Student: A leucine on one loop of our target, a nucleic acid binding protein from Burkholderiaceae, meets all three CDRs of the starting nanobody.

The target is: MKKTMFLALALFIASTASGAAELKITAAAMASQYDSESDAASKFTDKPLALTGKLLSLESGLTDDDVVGKLGDDPDTAVRVSFADKASADKVRPRIGQKVTLHCFGAYSTTYPAATDCKFR

The starting nanobody is: QWQLVESGGGLVQAGGSLRLSCTASGFTFRRYIMGWYRQTAGNEREWVAWISTSGREKYADSVKGRFTISRDNAKNTVYLQMNSLKPEDTAVYYCAAAEAGALSGDPPLYWGQGTPVTVSS

Modelled complex:
Amino acid sequence: MKKTMFLALALFIASTASGAAELKITAAAMASQYDSESDAASKFTDKPLALTGKLLSLESGLTDDDVVGKLGDDPDTAVRVSFADKASADKVRPRIGQKVTLHCFGAYSTTYPAATDCKFR
Amino acid sequence: QWQLVESGGGLVQAGGSLRLSCTASGFTFRRYIMGWYRQTAGNEREWVAWISTSGREKYADSVKGRFTISRDNAKNTVYLQMNSLKPEDTAVYYCAAAEAGALSGDPPLYWGQGTPVTVSS
């Protein structure tokens, strides 16, 4: 049995742990799944997302420089999107009222659909 | 079932220091914004500090420069280091958790049972 075969297997395991494909989804579709599926929060938690919708508002979060966007059709059902940093929020600020695509990770939330570490590219 | 358990409260003289701890279970701690509130008899709970999932901090004006919030995600624990304590800091201190995307003024999702702190003159 050649030693090189075990090394290749270990490298393959490390490769399979390194990435997940980004899910393309609309804010409306994400919110609809939260409304209709009891496991939606678990399904989206930590999932990389390309999240598209109308940016309804940017509002103050709980900490300094924390900005929370509402993305969707209705402020009451919108996905709440937290930005990775102030610079990321500032890039999207001129697009309030417009359709945007944000690159985020799903967040565990039981009271509304949420995404974190969002960036506007 | 989620749980937040505070410890480290007690009696301390004015000018002294105290460190509060709050250990969480039953939810994914690293995904929650963690904070502290306090309450004196006959009053509403007063916000003291928040720490975001990325470690950004915010303090009430009354404690800024004297109190430091921190978190250890590996231990599921949030801390409040209280220095230069004053008699007006006497209160029951509550650990709190908020979901990602929480807005300024939203009530916390989870509360601890509280730990009493008494600062004598």

How should I read the changes?

Tutor: That leucine is the target's L62; numbering runs sequentially along each chain, with no antibody scheme. Every structure and binding effect we discuss is computed, not measured. Changes are always in the binder, and their contact partners are in the target.

Student: In CDR3, E99 hydrogen-bonds to the target's S109, T110 and T111. What does E99->S do?

Tutor: Predicted binding is about the same, so the start remains the running best. Serine only grazes S109 and Y112, and the contacts don't explain why losing those bonds costs so little.

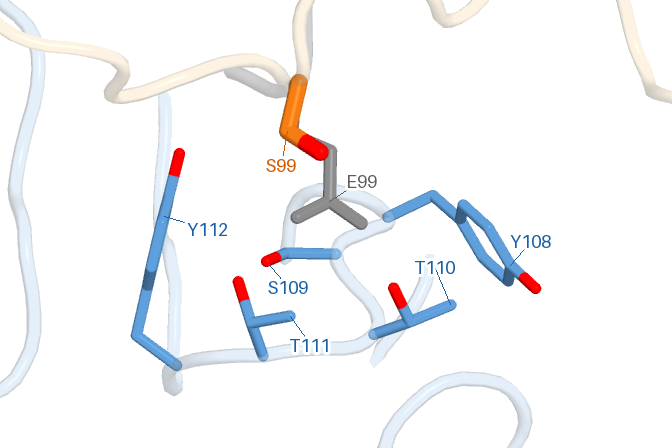
E99->S beside target residues Y108 to Y112, with the old side chain gray, the new one orange and the target blue. These views use one predicted model apiece and draw its polar contacts as dashes; the text counts only contacts that most of the models share.

Student: E57, in CDR2, just brushes the target's T63 and D64. What about E57->T?

Tutor: It is predicted to strengthen binding and becomes the running best. T57 makes a backbone-to-backbone hydrogen bond with D64. Removing a negative charge near that aspartate may let the chains approach.

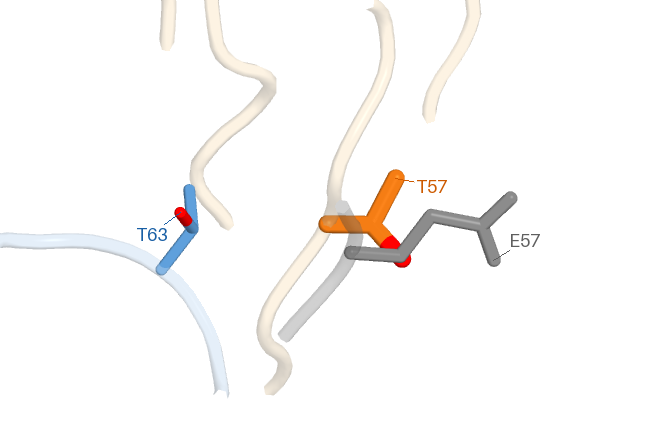
E57->T near the target's T63.

Student: And E99->L, replacing the glutamate bonded to the target's S109 to T111 loop?

Tutor: The modelled interface deteriorates sharply. Leucine rests against Y108, S109 and Y112 without hydrogen bonds, and the binder's R31 and Y32 lose contact with Y108. Since serine is tolerated, this polar loop probably objects to a greasy, branched side chain.

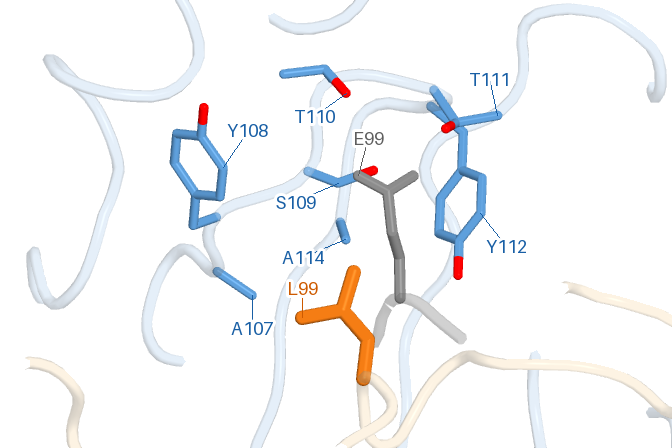
E99->L beside target residues A107 to Y112.

Student: A100 in CDR3 bonds to the target's Y112 through its backbone. How does A100->Y fare?

Tutor: It comes out behind in the prediction. Tyrosine keeps that bond and reaches A107 and T116, but its ring may be too bulky to sit comfortably.

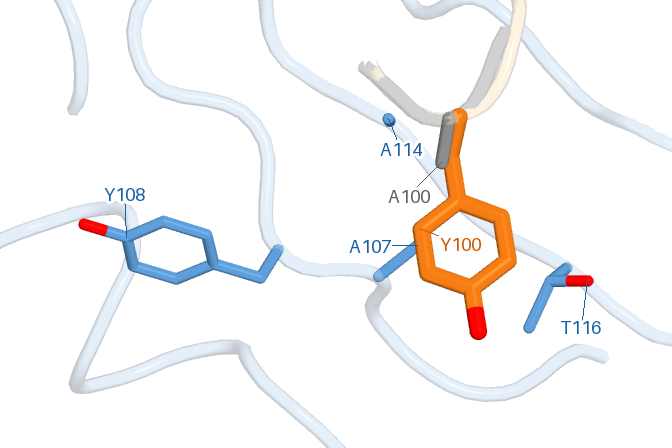
A100->Y with the target's A107, Y108, A114 and T116.

Student: Nearby, A102 touches the target's L62 and also has a backbone bond to Y112. What follows from A102->G?

Tutor: It is predicted to weaken binding greatly. The bond survives, but the L62 contact disappears. The methyl group probably supplies close hydrophobic packing, and glycine may also loosen the loop.

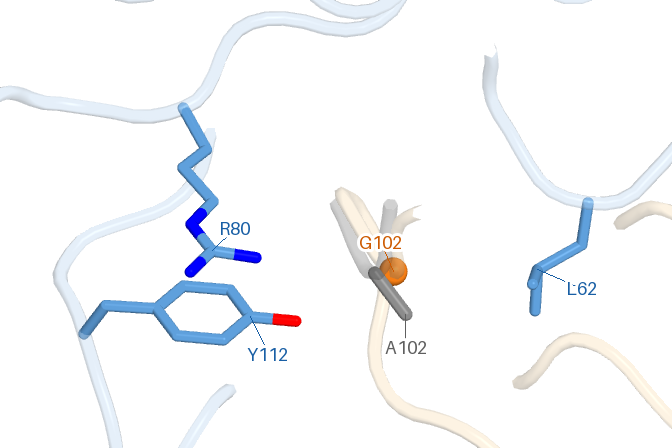
A102->G among the target's L62, R80 and Y112.

Student: Back at A100, with its backbone bond to the target's Y112, what about A100->V?

Tutor: This design is predicted to bind better and is the new running best. Valine retains the bond and adds contact with A107, apparently filling a small space that suits tyrosine poorly.

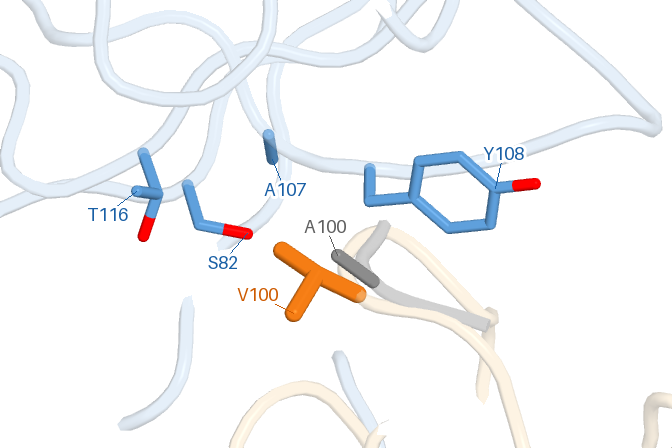
A100->V with the target's S82, A107, Y108 and T116.

Student: Y32 in CDR1 now only skims the target's Y108. What happens with Y32->N?

Tutor: The prediction hardly moves, so tyrosine stays. Asparagine has no lasting target contact, suggesting that the ring contributes little.

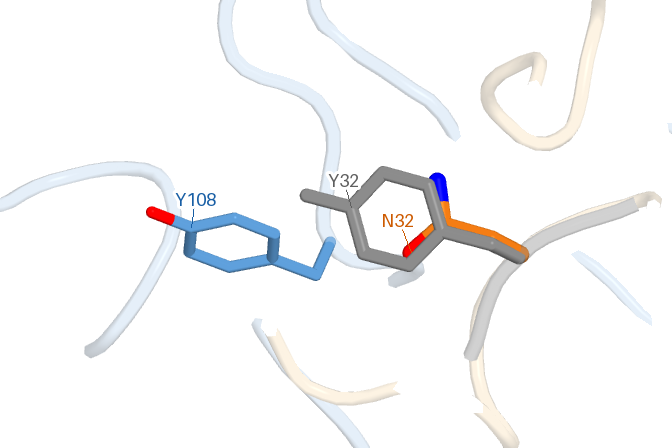
Y32->N near the target's Y108.

Student: S104 in CDR3 lies against the target's S60, their backbones hydrogen-bonded. And S104->N?

Tutor: It comes out level in the prediction and isn't kept. Asparagine makes the same contacts, plausibly because a backbone bond depends little on the side chain.

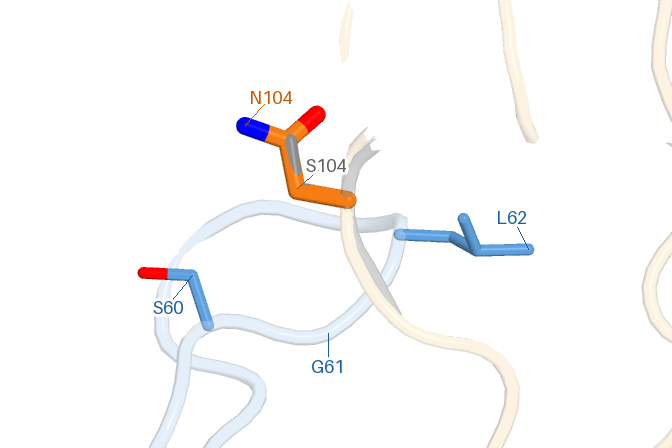
S104->N beside the target's S60, G61 and L62.

Student: In CDR2, W50 leans on the target's L62, and R56 bonds to the backbone of its A84. What about W50->Y with R56->N?

Tutor: Predicted binding holds steady, and neither is carried forward. Y50 still covers L62, while N56 only brushes T63 and D64. One aromatic ring seems able to replace another.

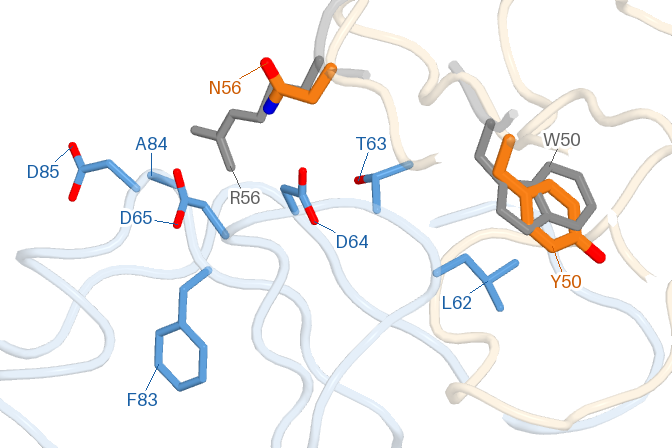
W50->Y and R56->N with target residues L62 to D65 and F83 to D85.

Student: L103 in CDR3 sits against the target's E59, V68 and R80. What does L103->S do?

Tutor: The modelled interface is about as good, and leucine stays. Serine touches E59 and hydrogen-bonds to it, while the binder's E99 gains packing against T111. These gains may offset the lost hydrophobic contact.

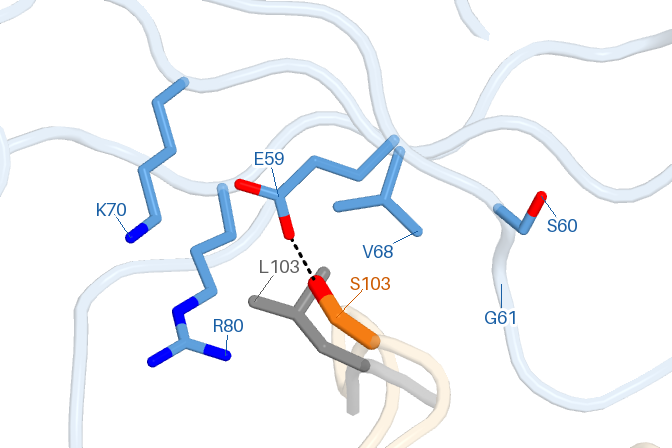
L103->S facing the target's E59, V68, K70 and R80.

Student: W50 and A102 both touch the target's L62. Suppose W50->I comes with A102->W?

Tutor: The pair is predicted to diminish binding severely. Both still meet L62, but the binder's T57 and K58 lose their hold on D64. Crowding at 102 or losing the ring at 50 could be responsible; this design can't separate them.

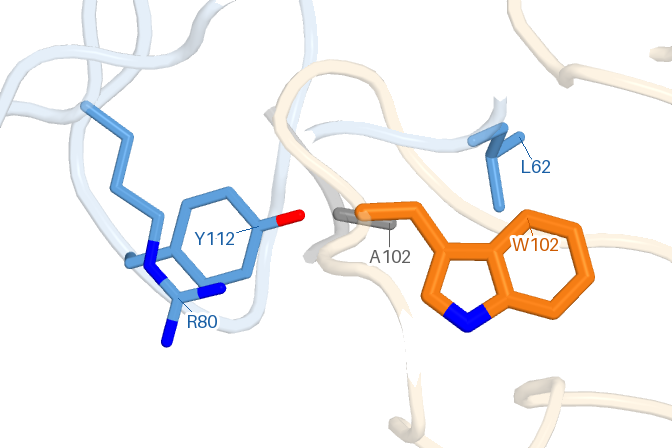
A102->W among the target's L62, R80 and Y112.

Student: What about R56->M, replacing the arginine bonded to the target's A84 backbone?

Tutor: It makes little predicted difference and isn't kept. Methionine lies against D65 instead, so the A84 bond looks dispensable.

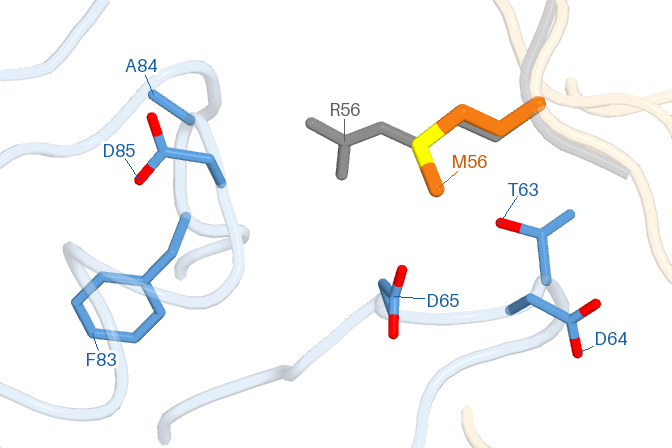
R56->M near target residues T63 to D65 and F83 to D85.

Student: And W50->L alone, where tryptophan meets the target's L62?

Tutor: That falls far behind in the prediction. Leucine still touches L62, but the binder's T57 loses its bond to D64, even as R56 and K58 gain salt bridges to the target. With tyrosine apparently tolerated, a broad ring may be what holds this loop in position.

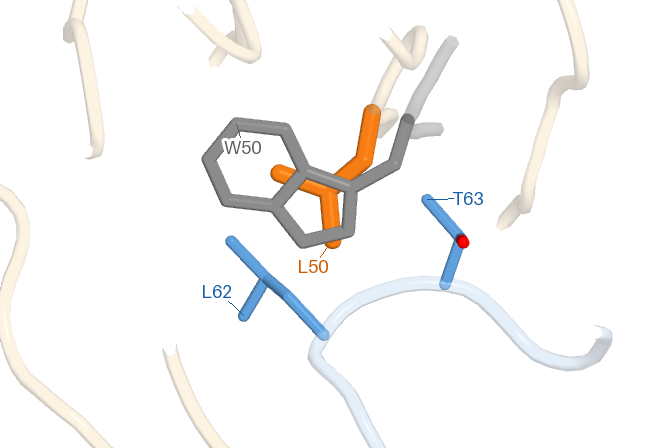
W50->L beside the target's L62 and T63.

Student: How does R56->Y fare, again at the residue bonded to the target's A84?

Tutor: Expected binding is essentially unchanged, so arginine stays. Tyrosine merely grazes T63 and D64, another sign of a permissive position.

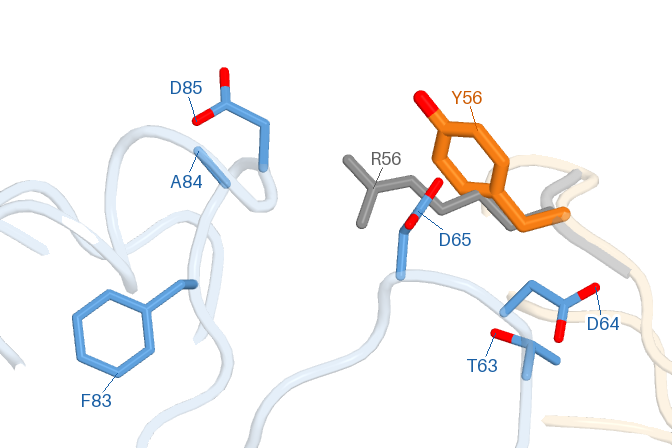
R56->Y near target residues T63 to D65 and F83 to D85.

Student: Now R56->N with S104->P, where the old residues bond to the target's backbone at A84 and S60, respectively?

Tutor: Together they are predicted to boost binding, and both enter the running best. Those bonds go, as does the binder's L103 contact with R80. N56 skims T63 and D64, while P104 settles against G61 and L62. Proline may stiffen CDR3 and help enclose L62, though neither change is isolated.

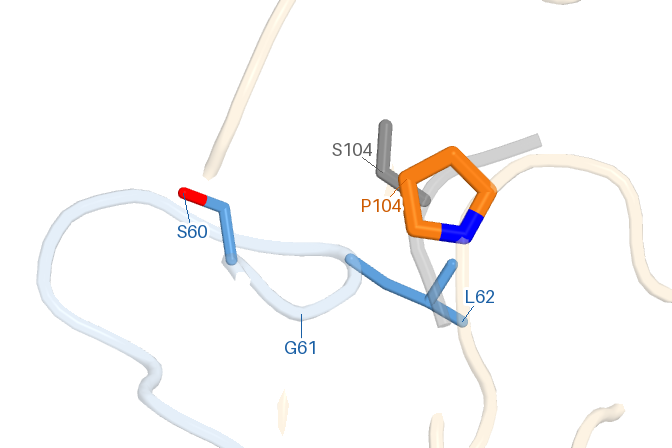
S104->P beside the target's S60, G61 and L62.

Student: Y32 lightly touches the target's Y108, and the binder's P107 in CDR3 has no steady partner. What about Y32->F with P107->K?

Tutor: The design roughly ties in the prediction, and neither change is kept. F32 rests against Y108 and K107 finds no partner, so both positions seem peripheral.

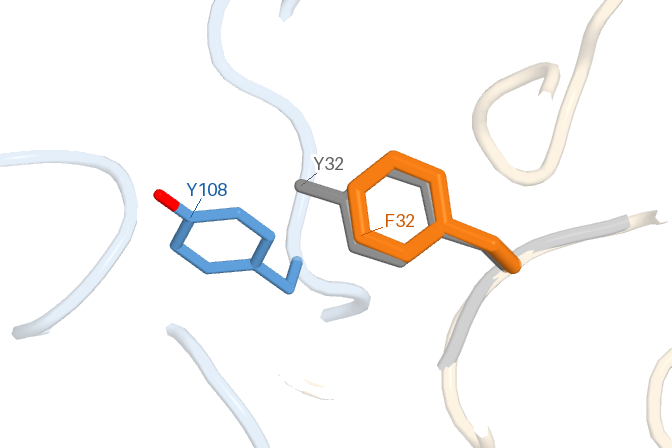
Y32->F near the target's Y108.

Student: S52 in CDR2 grazes the target's T63, while V100 touches its A107 and bonds to Y112. What of S52->Q with V100->F?

Tutor: This design is predicted to bind worse. Yet Q52 lies against T63 and hydrogen-bonds to D66, and F100 adds contact with S82 and T116. The earlier tyrosine suggests that rings fit poorly at 100, but glutamine may share the blame.

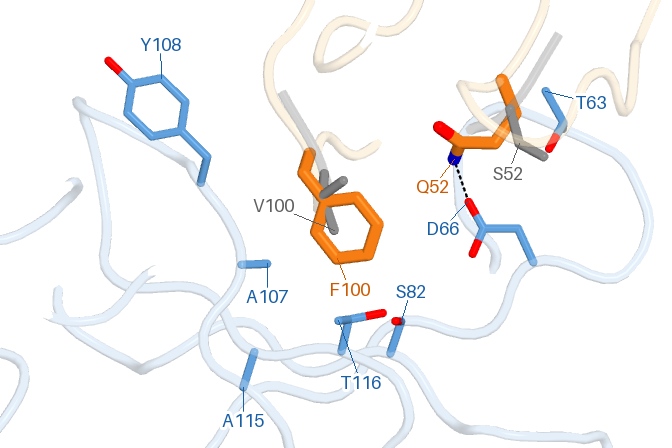
S52->Q and V100->F with the target's T63, D66, S82, A107 and T116.

Student: L103 now contacts the target's E59 and V68. What does L103->A do?

Tutor: It is predicted to weaken binding greatly. Alanine only brushes L62 and R80, and the binder's P104 loses contact with G61. The likely trouble is that alanine offers neither leucine's packing nor serine's hydrogen bond.

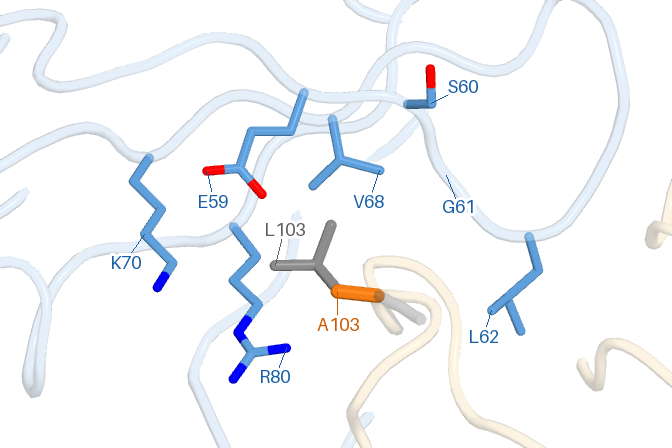
L103->A with the target's E59, G61, L62, V68 and R80.

Student: Which design is best overall?

Tutor: The one carrying R56->N, E57->T, A100->V and S104->P. It is predicted to bind far better than the start, with a confidently modelled interface.

Its sequence is: QWQLVESGGGLVQAGGSLRLSCTASGFTFRRYIMGWYRQTAGNEREWVAWISTSGNTKYADSVKGRFTISRDNAKNTVYLQMNSLKPEDTAVYYCAAAEVGALPGDPPLYWGQGTPVTVSS

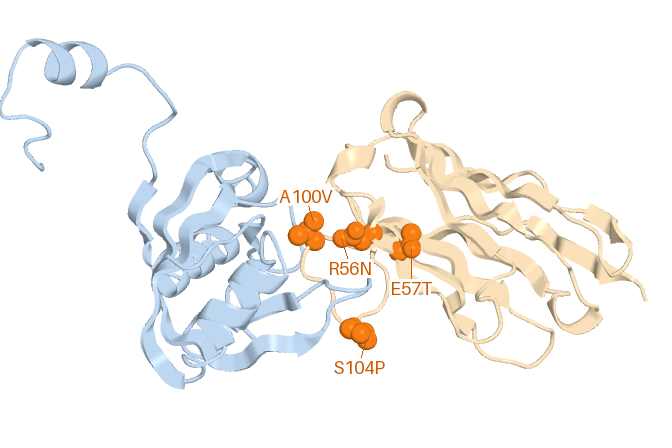
The whole final complex, target pale blue and binder pale orange, with side chains that differ from the start as orange spheres.

Student: So what does this target want from a binder?

Tutor: The predictions favor surrounding the target's L62 with the binder's I33, an aromatic ring at 50, alanine at 102 and proline at 104. They favor threonine at 57, bonded through its backbone to the target's D64, and a compact valine at 100 against A107. Position 99 suits a polar residue, and 103 needs either leucine's packing or a hydrogen bond to the target's E59. Backbone bonds from CDR3 to the target's Y112 and R80 complete the modelled interface, with salt bridges from the binder's R31 to D46 and D106 to R80, though no change tests those bridges.

Binder positions 32 and 56 look forgiving. The predictions argue against leucine at 99 or 50, large rings at 100, glycine at 102 and alanine at 103, and cast doubt on tryptophan at 102.